Antibody Fv variants against a Sphingobacterium phage gp6-like head-tail connector protein

The target, a phage gp6-like head-tail connector protein from Sphingobacterium: MLNIEILEVIGSEPVTLQEAKKYCKVDEDYTEEDSLITELISSARSSIEQWANISLVEKRIKVYSDTTKTLWLPCSPVIEIEGVEDNEGNAIPFDQTIKFKVRIEQPGGYFITYKSGFKPLPTDLKIAVLKQVATDFDNRENFIVNGNNQQQSGTNLANSTKNFVRPYSRNLWL

The starting Fv: VH: QVQLVQSGAEVKKPGASVKVSCKAFGYRFTASDIHWVRQAPGQGLEWVGWIRPNIVLTRYAQKFQGRVTMTRDTSISTAYMELSRLRSDDTAVYYCARLKMEYGFFLDSWGQGTMVTVSS VL: DIQMTQSPSSVSASVGDRVTIACQASQYISNFLNWYQQRPGKAPQLLIYAAINLQSGVPSRFSGSGSGTDFTLTINSLQPEDFATYYCQQSYKARWTFGGGTKLEIK

Backbone model:
């Protein structure tokens, strides 16, 4: 079983409020939409992260695996693996030159602590966030938890957004 | 920018208890373990134990098992170490320190220390 | 628990000298060995982690070596501020242990 804990969000949102306002065609000095656009930035970033299993904001992550000889690390890309320990808190040596998986030859459960994120964030992914914010801004009246018609937030990545993100997508063994 | 600030010196009688605090600044308190290390006057460093603040998980050195309790209050980013049934040989400076992981496990930031004196 | 043995327990040296401090673990600890410096009346400070890596801000005259059970801290060209006590510490087993310390004195 794979259990993921985000220990720390180290970085800030991948785009600034002013960048998002420009994409939404909102004047720099017009502040009445700032709160909404700020929420849309967070929503777009989170939706892309979940869809693609990536980290758009740099994070420190702890992953628990109870049985595996090789564990492929989720929420790519890995910046660095910080440490590996067993269930008792003992340190486990690992190959520091490999940044996308951990191979542990001893039986038992393990915790792996690592940083994830892009260094630097690709322009395509930055644009993907901006396009999704603009799409959601144009459709802000659909930004409700459904009644009978089943319009759910978080299902709303546009196909154009997915096309920008797909090359970066990392899936665990499915 | 990481800083650990400890409570002030304590004087106790044998048999009493002491509770030392360690307030963390400059990082997310629940993201890293807090270790406690003591040093008797003129002596070396002695590891007491650690607490993982995110969950209630602790490990203690065998010699302190049953006498030490480590706790925390996440709302004020503070770790505590309580030592009971004090003896004169518990007289020491008690340090808190933050665990960091970077190709290993180590203590990168230390508190200023809290002198605990046990005398009759 | 893993016993950490430092030698020598003290050493006298002059500014500009090269000093070597040894640390031996009672069992295999891979490279999970740290070195701390403690100046009189001060809290310890990390010098070296994972046997060989200098902590940020530590002068390059400090170096660490070893793996397994035998480790060495070397100080090249001693400076006045280096007169302190040095501790090794294993972080391999969950119950951490320190060496007994090596006091480095001027002369």
């Amino acid at each position: 079983m794979l259990n993921i804990e985000i220990l720390e969000v180290i970085g800030s949102e991948p785009v600034t409020l002013q960048e998002a306002k420009k994409y939404c065609k909102v004047d720099e000095d017009y502040t009445e939409e700032d709160s909404l656009i700020t929420e849309l930035i967070s929503s777009a970033r989170s939706s892309i992260e979940q869809w693609a299993n990536i980290s758009l904001v740099e994070k420190r992550i702890k992953v628990y695996s109870d049985t595996t000889k090789t564990l492929w690390l989720p929420c790519s890309p890995v910046i660095e693996i910080e440490g590996v320990e067993d269930n008792e808190g003992n340190a486990i040596p690992f190959d520091q030159t490999i940044k996308f998986k951990v191979r542990i030859e001893q039986p038992g459960g393990y915790f792996i602590t690592y940083k994830s994120g892009f260094k630097p964030l690709p322009t395509d992914l930055k644009i993907a966030v901006l396009k999704q914010v603009a799409t959601d801004f144009d459709n802000r009246e659909n930004f409700i938890v459904n009644g009978n018609n089943q319009q759910q937030s978080g299902t709303n990545l546009a196909n154009s957004t997915k096309n920008f993100v797909r090359p970066y997508s990392r899936n665990l063994w499915l | 920018q990481v800083q650990l600030v400890q409570s002030g010196a304590e004087v106790k009688k044998p048999g009493a208890s002491v509770k030392v605090s360690c307030k963390a600044f400059g990082y997310r308190f629940t993201a890293s373990d807090i270790h406690w290390v003591r040093q008797a006057p003129g002596q070396g460093l002695e590891w007491v134990g650690w607490i993982r603040p995110n969950i209630v998980l602790t490990r203690y050195a065998q010699k302190f098992q049953g006498r030490v309790t480590m706790t925390r209050d996440t709302s004020i980013s503070t770790a505590y170490m309580e030592l009971s049934r004090l003896r004169s040989d518990d007289t020491a400076v008690y340090y808190c320190a933050r665990l960091k992981m970077e190709y290993g496990f180590f203590l990168d930031s230390w508190g200023q220390g809290t002198m605990v004196t046990v005398s009759s | 628990d893993i016993q950490m043995t430092q030698s020598p327990s003290s050493v006298s040296a002059s500014v500009g000298d090269r000093v070597t401090i040894a640390c031996q673990a009672s069992q295999y600890i891979s490279n999970f060995l740290n070195w701390y410096q403690q100046r009189p009346g001060k809290a310890p400070q990390l010098l070296i982690y994972a046997a060989i890596n200098l902590q940020s801000g530590v002068p390059s005259r400090f170096s660490g070596s070893g793996s397994g059970t035998d480790f060495t801290l070397t100080i090249n060209s001693l400076q006045p501020e280096d007169f302190a006590t040095y501790y090794c510490q294993q972080s391999y087993k969950a119950r951490w242990t320190f060496g007994g310390g090596t006091k480095l004195e001027i002369k």

The site is a set of strands rich in glutamate, including E5, E8, E80, E82 and E85, together with a loop running through E88 to P93. Antibody residues are always labelled heavy or light, and unlabelled residues belong to the target. Numbering is sequential along each chain and follows no antibody scheme. Every structure and binding effect here is computed, not measured.

The starting Fv is the initial lead. The first replacement, heavy E102S, changes a CDR-H3 glutamate that lies close to E80. Computed binding goes up, and the variant becomes the current lead. The serine hydrogen bonds to E80, so the gain probably comes from trading charge repulsion for a favorable polar contact.

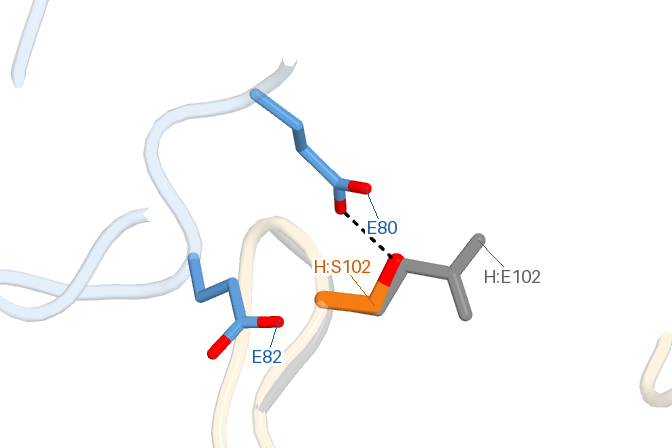
Heavy E102S beside E80 and E82, with the old side chain gray, the new one orange and target residues blue. The close-ups each come from a single predicted structure, whose polar contacts are dashed; the text counts only contacts that most of the models share.

Heavy R52N replaces a CDR-H2 arginine that forms a salt bridge with E85 while sitting near the positive K62. The variant is a far poorer predicted binder. It has no reliable modelled pose, which suggests that the salt bridge is worth more than any relief from repulsion by K62.

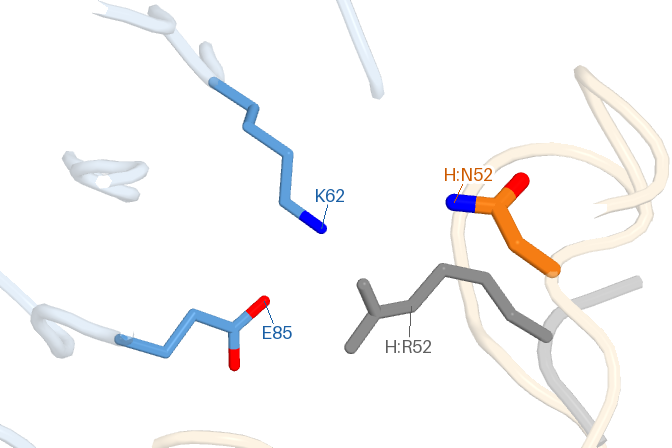
Heavy R52N with target K62 and E85.

Heavy Y103W changes a CDR-H3 tyrosine that rests against E80, F94 and Q96 and shares a main-chain hydrogen bond with E82. The replacement is predicted to be deleterious. Tryptophan keeps all of these except F94, and heavy G104 gains a main-chain bond to E82. The larger ring may simply fit this surface less well.

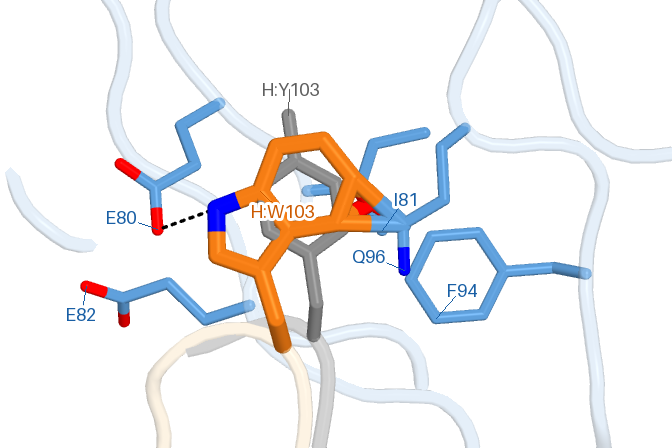
Heavy Y103W among target E80, E82, F94 and Q96.

The next variant combines heavy S102A, heavy Y103R and heavy F105N. In the current lead, the serine bonds to E80, the tyrosine lies as just described, and the phenylalanine covers G83, E85 and A91. Computed binding falls sharply, and the Fv cannot be placed with confidence. Removing a hydrogen bond and aromatic packing together plausibly unseats CDR-H3, but the effects cannot be separated.

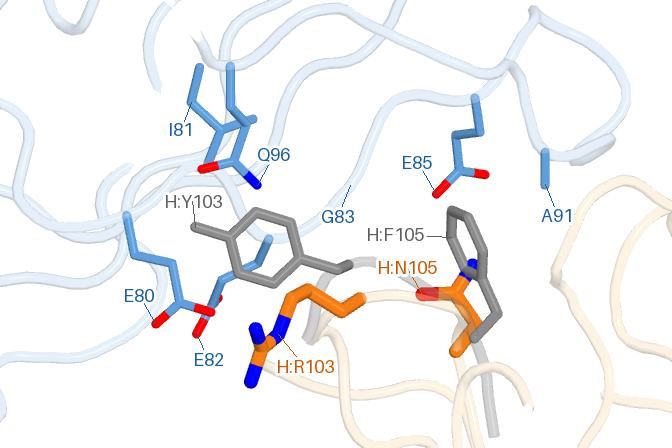
Heavy Y103R and heavy F105N with target E80, E82, G83, E85, A91 and Q96.

Heavy S32N, heavy R52Y and light S91R change, respectively, a serine with no stable target contact, the arginine paired with E85, and a serine that grazes A91. This variant is far inferior by the score. Without a trustworthy pose its contacts are unknown. Loss of the salt bridge would fit the heavy R52N result, though the other replacements may contribute.

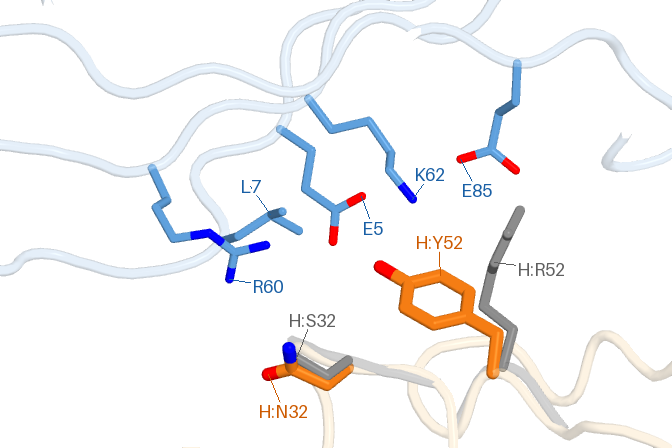
Heavy R52Y and heavy S32N laid onto the earlier design's pose, with target E5, L7, R60, K62 and E85.

Heavy Y103G removes the ring that lies against E80, F94 and Q96. The result is a better predicted binder and becomes the current lead. Glycine keeps the main-chain bond with E82 and uses its backbone to bond to Q96, while the backbone of heavy A31 gains a bond to R60. This position seems to work through its main chain, and dropping the side chain may let the loops settle more favorably.

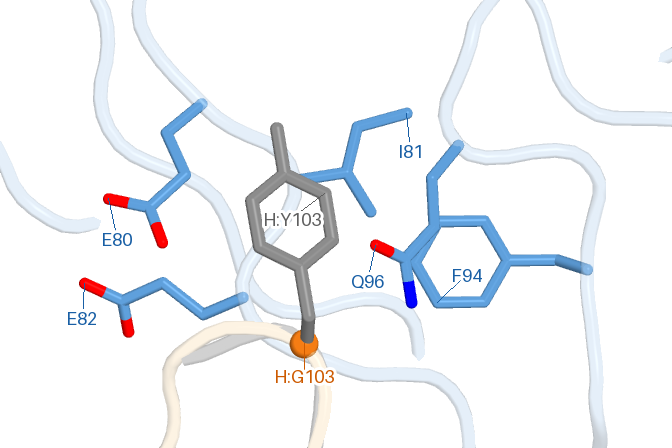
Heavy Y103G with target E80, E82, F94 and Q96.

Heavy G103L puts a side chain on that glycine, whose backbone bonds to E82 and Q96. Computed binding goes down. The E82 bond survives, but the Q96 bond is lost and heavy A31 no longer rests on E8. This supports the idea that bulk here hinders close seating.

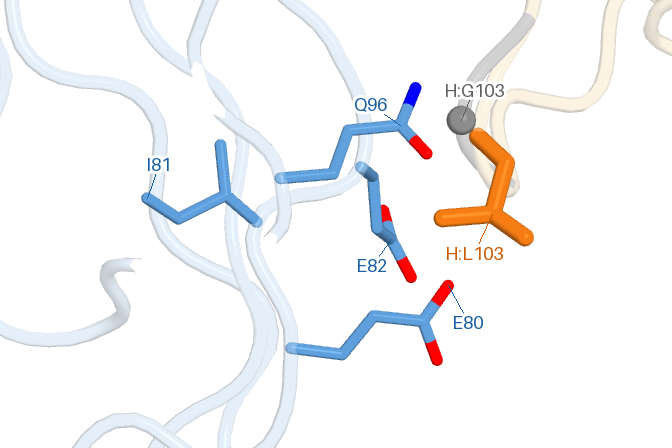
Heavy G103L near target E80, I81, E82 and Q96.

Heavy A31T, heavy R52S and light Y92S come together. The alanine touches L7 and E8 and bonds to R60, the arginine pairs with E85, and the tyrosine lies on P93 while its backbone bonds to A91. The combination is predicted to be deleterious. The backbone bonds and the E8 contact persist, but heavy T31 misses L7, heavy S52 makes no lasting contact, and light S92 misses P93. Any of these losses could matter. The Fv does keep a pose without the salt bridge in this background.

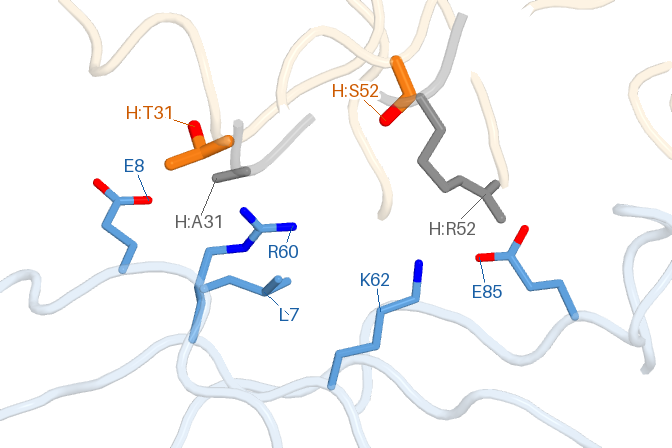
Heavy A31T and heavy R52S with target L7, E8, R60, K62 and E85.

Another variant carries heavy N54H, light F32V and light S91I. The asparagine hydrogen bonds to E5, the phenylalanine spans A91, I92 and P93, and the serine only brushes A91. Computed binding drops steeply, and no dependable pose emerges. A smaller side chain at light 32 and a bulkier one at light 91 could spoil the fit to the target loop, although no single replacement can be blamed.

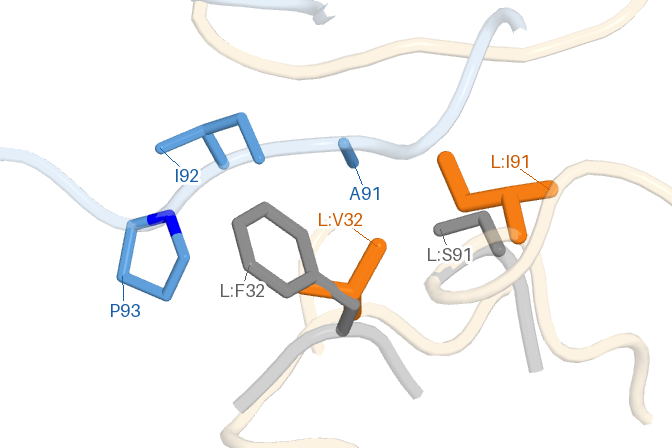
Light F32V and light S91I beside target A91, I92 and P93.

Heavy I55Y alters a CDR-H2 residue with no consistent target contact. It is predicted to be neutral and is not carried forward. The tyrosine lies against E5 and hydrogen bonds to it, so the added contacts do not explain the unchanged outcome.

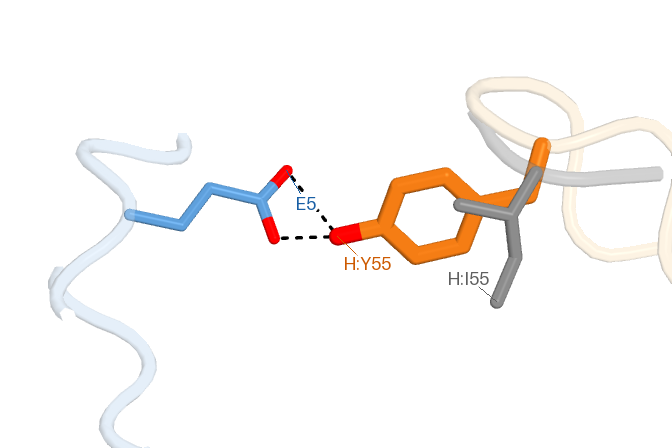
Heavy I55Y with target E5.

Heavy R28T, heavy S32Y and heavy I55T are made together. The arginine lies along L7 and E8 and bonds to the L7 backbone, the serine just reaches R60, and the isoleucine has no steady partner. The variant is superior by the score, and all three replacements enter the current lead. Heavy T28 and heavy Y32 each touch E8 and hydrogen bond to it, and the tyrosine also leans on R60. Heavy T55 remains unengaged. The CDR-H1 hydroxyls around the E8 carboxylate are the likeliest explanation, but no variant isolates them.

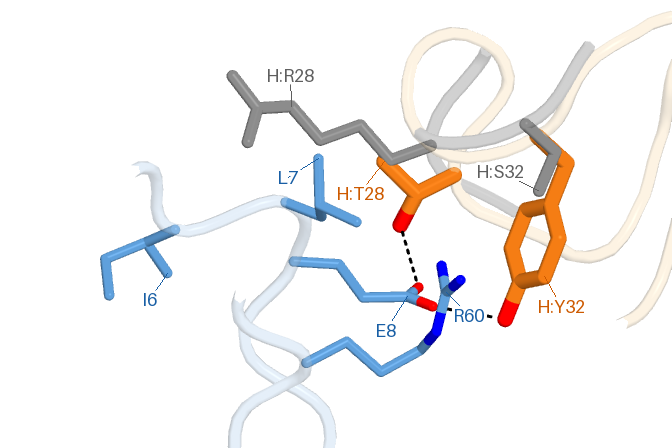
Heavy R28T and heavy S32Y with target I6, L7, E8 and R60.

Heavy N54M replaces the asparagine that bonds to E5. Computed binding is about the same, and the current lead stands. Methionine lies against E5 and L7, and this packing may offset the lost hydrogen bond.

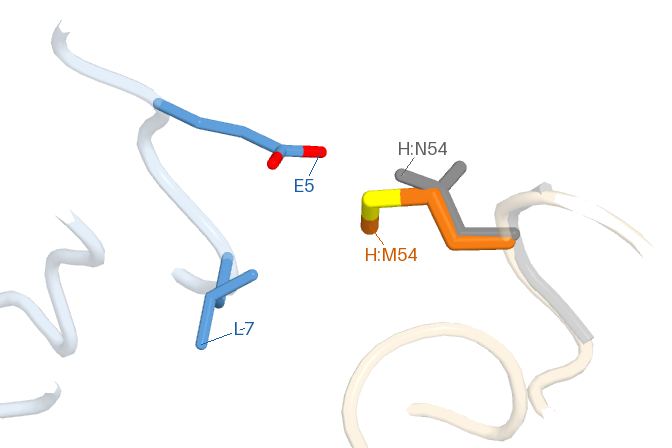
Heavy N54M beside target E5 and L7.

Light F32Q changes the CDR-L1 ring that covers A91, I92 and P93. This is a poorer predicted binder. Glutamine only skims A91, light Y92 loses its contact with P93, and heavy G103 loses its bond to Q96. A broad nonpolar face appears to suit this hydrophobic stretch and may steady the contacts around it.

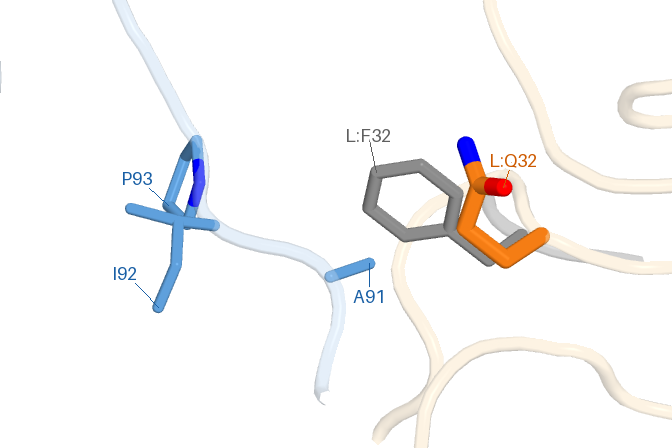
Light F32Q with target A91, I92 and P93.

Heavy N54K puts a positive charge in place of the asparagine bonded to E5. The predicted effect is neutral, so asparagine stays. Lysine rests against E5 and forms a salt bridge with it. The cost of desolvating and ordering a flexible charged side chain may cancel that attraction.

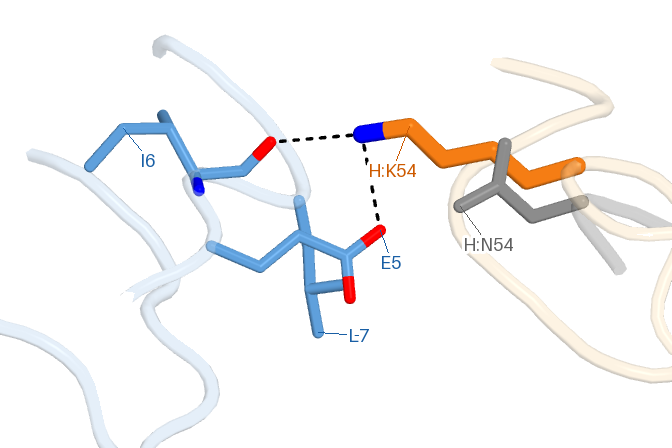
Heavy N54K near target E5, I6 and L7.

Heavy M101P replaces a CDR-H3 methionine that sits against E82 and T113. The variant is inferior by the score. Proline touches E82 but not T113. Heavy G104 gains a main-chain bond to E82, while heavy G103 loses Q96 and heavy F105 loses E85. Proline's shorter reach and constrained backbone probably shift the loop.

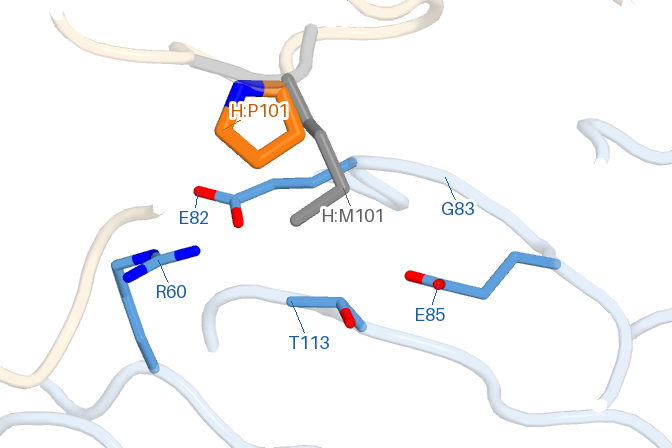
Heavy M101P with target R60, E82, G83, E85 and T113.

Heavy S102M, light F32L and light Y92F change the serine bonded to E80, the ring across A91 to P93, and the tyrosine on P93. Computed binding decreases. Heavy M102 has only glancing contact with E80 and E82, as does light L32 with A91. Light F92 keeps its backbone bond to A91 but leaves P93. The bonds from heavy R59 to the E88 backbone and from heavy G103 to Q96 also disappear. The interface seems to loosen across both chains, with each replacement's share unknown.

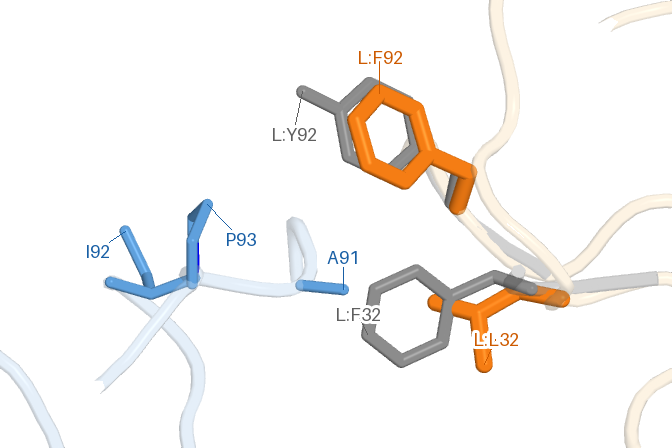
Light Y92F and light F32L beside target A91, I92 and P93.

The best design of the series carries heavy R28T, heavy S32Y, heavy I55T, heavy E102S and heavy Y103G, with the light chain unchanged. It is a far better predicted binder than the starting Fv, and its interface is modelled with confidence.

Its sequence: VH: QVQLVQSGAEVKKPGASVKVSCKAFGYTFTAYDIHWVRQAPGQGLEWVGWIRPNTVLTRYAQKFQGRVTMTRDTSISTAYMELSRLRSDDTAVYYCARLKMSGGFFLDSWGQGTMVTVSS VL: DIQMTQSPSSVSASVGDRVTIACQASQYISNFLNWYQQRPGKAPQLLIYAAINLQSGVPSRFSGSGSGTDFTLTINSLQPEDFATYYCQQSYKARWTFGGGTKLEIK

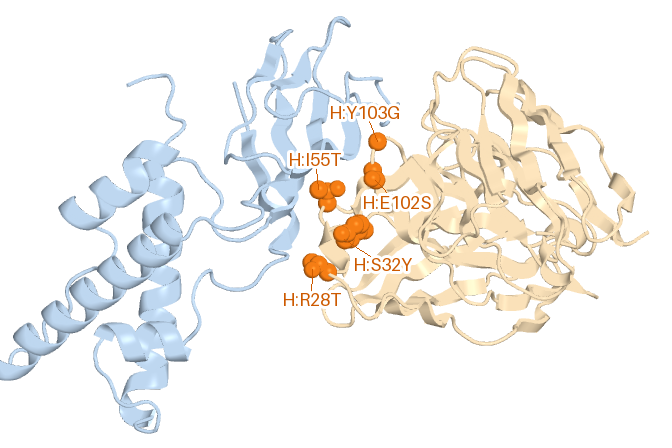
The whole final complex, with the target pale blue, the Fv pale orange and side chains that differ from the start as orange spheres.

Along the acidic strands, the predictions favor hydrogen bond donors and a well-placed positive charge: serine at heavy 102 facing E80, arginine at heavy 52 facing E85, and threonine and tyrosine at heavy 28 and 32 around E8, the last pair supported only as part of a combined change. In CDR-H3 they favor glycine at heavy 103, whose backbone meets E82 and Q96, and methionine at heavy 101 reaching T113. Toward the target loop they favor aromatic rings, most clearly phenylalanine at light 32. Heavy F105 and light Y92 also appear worth keeping, though they are varied only in combinations.

Heavy 54 and 55 tolerate the single replacements tried, without predicted gain. The predictions argue against a negative charge beside E80, a bulky side chain at heavy 103, proline at heavy 101, a polar substitute for the light 32 ring, and giving up the arginine that pairs with E85.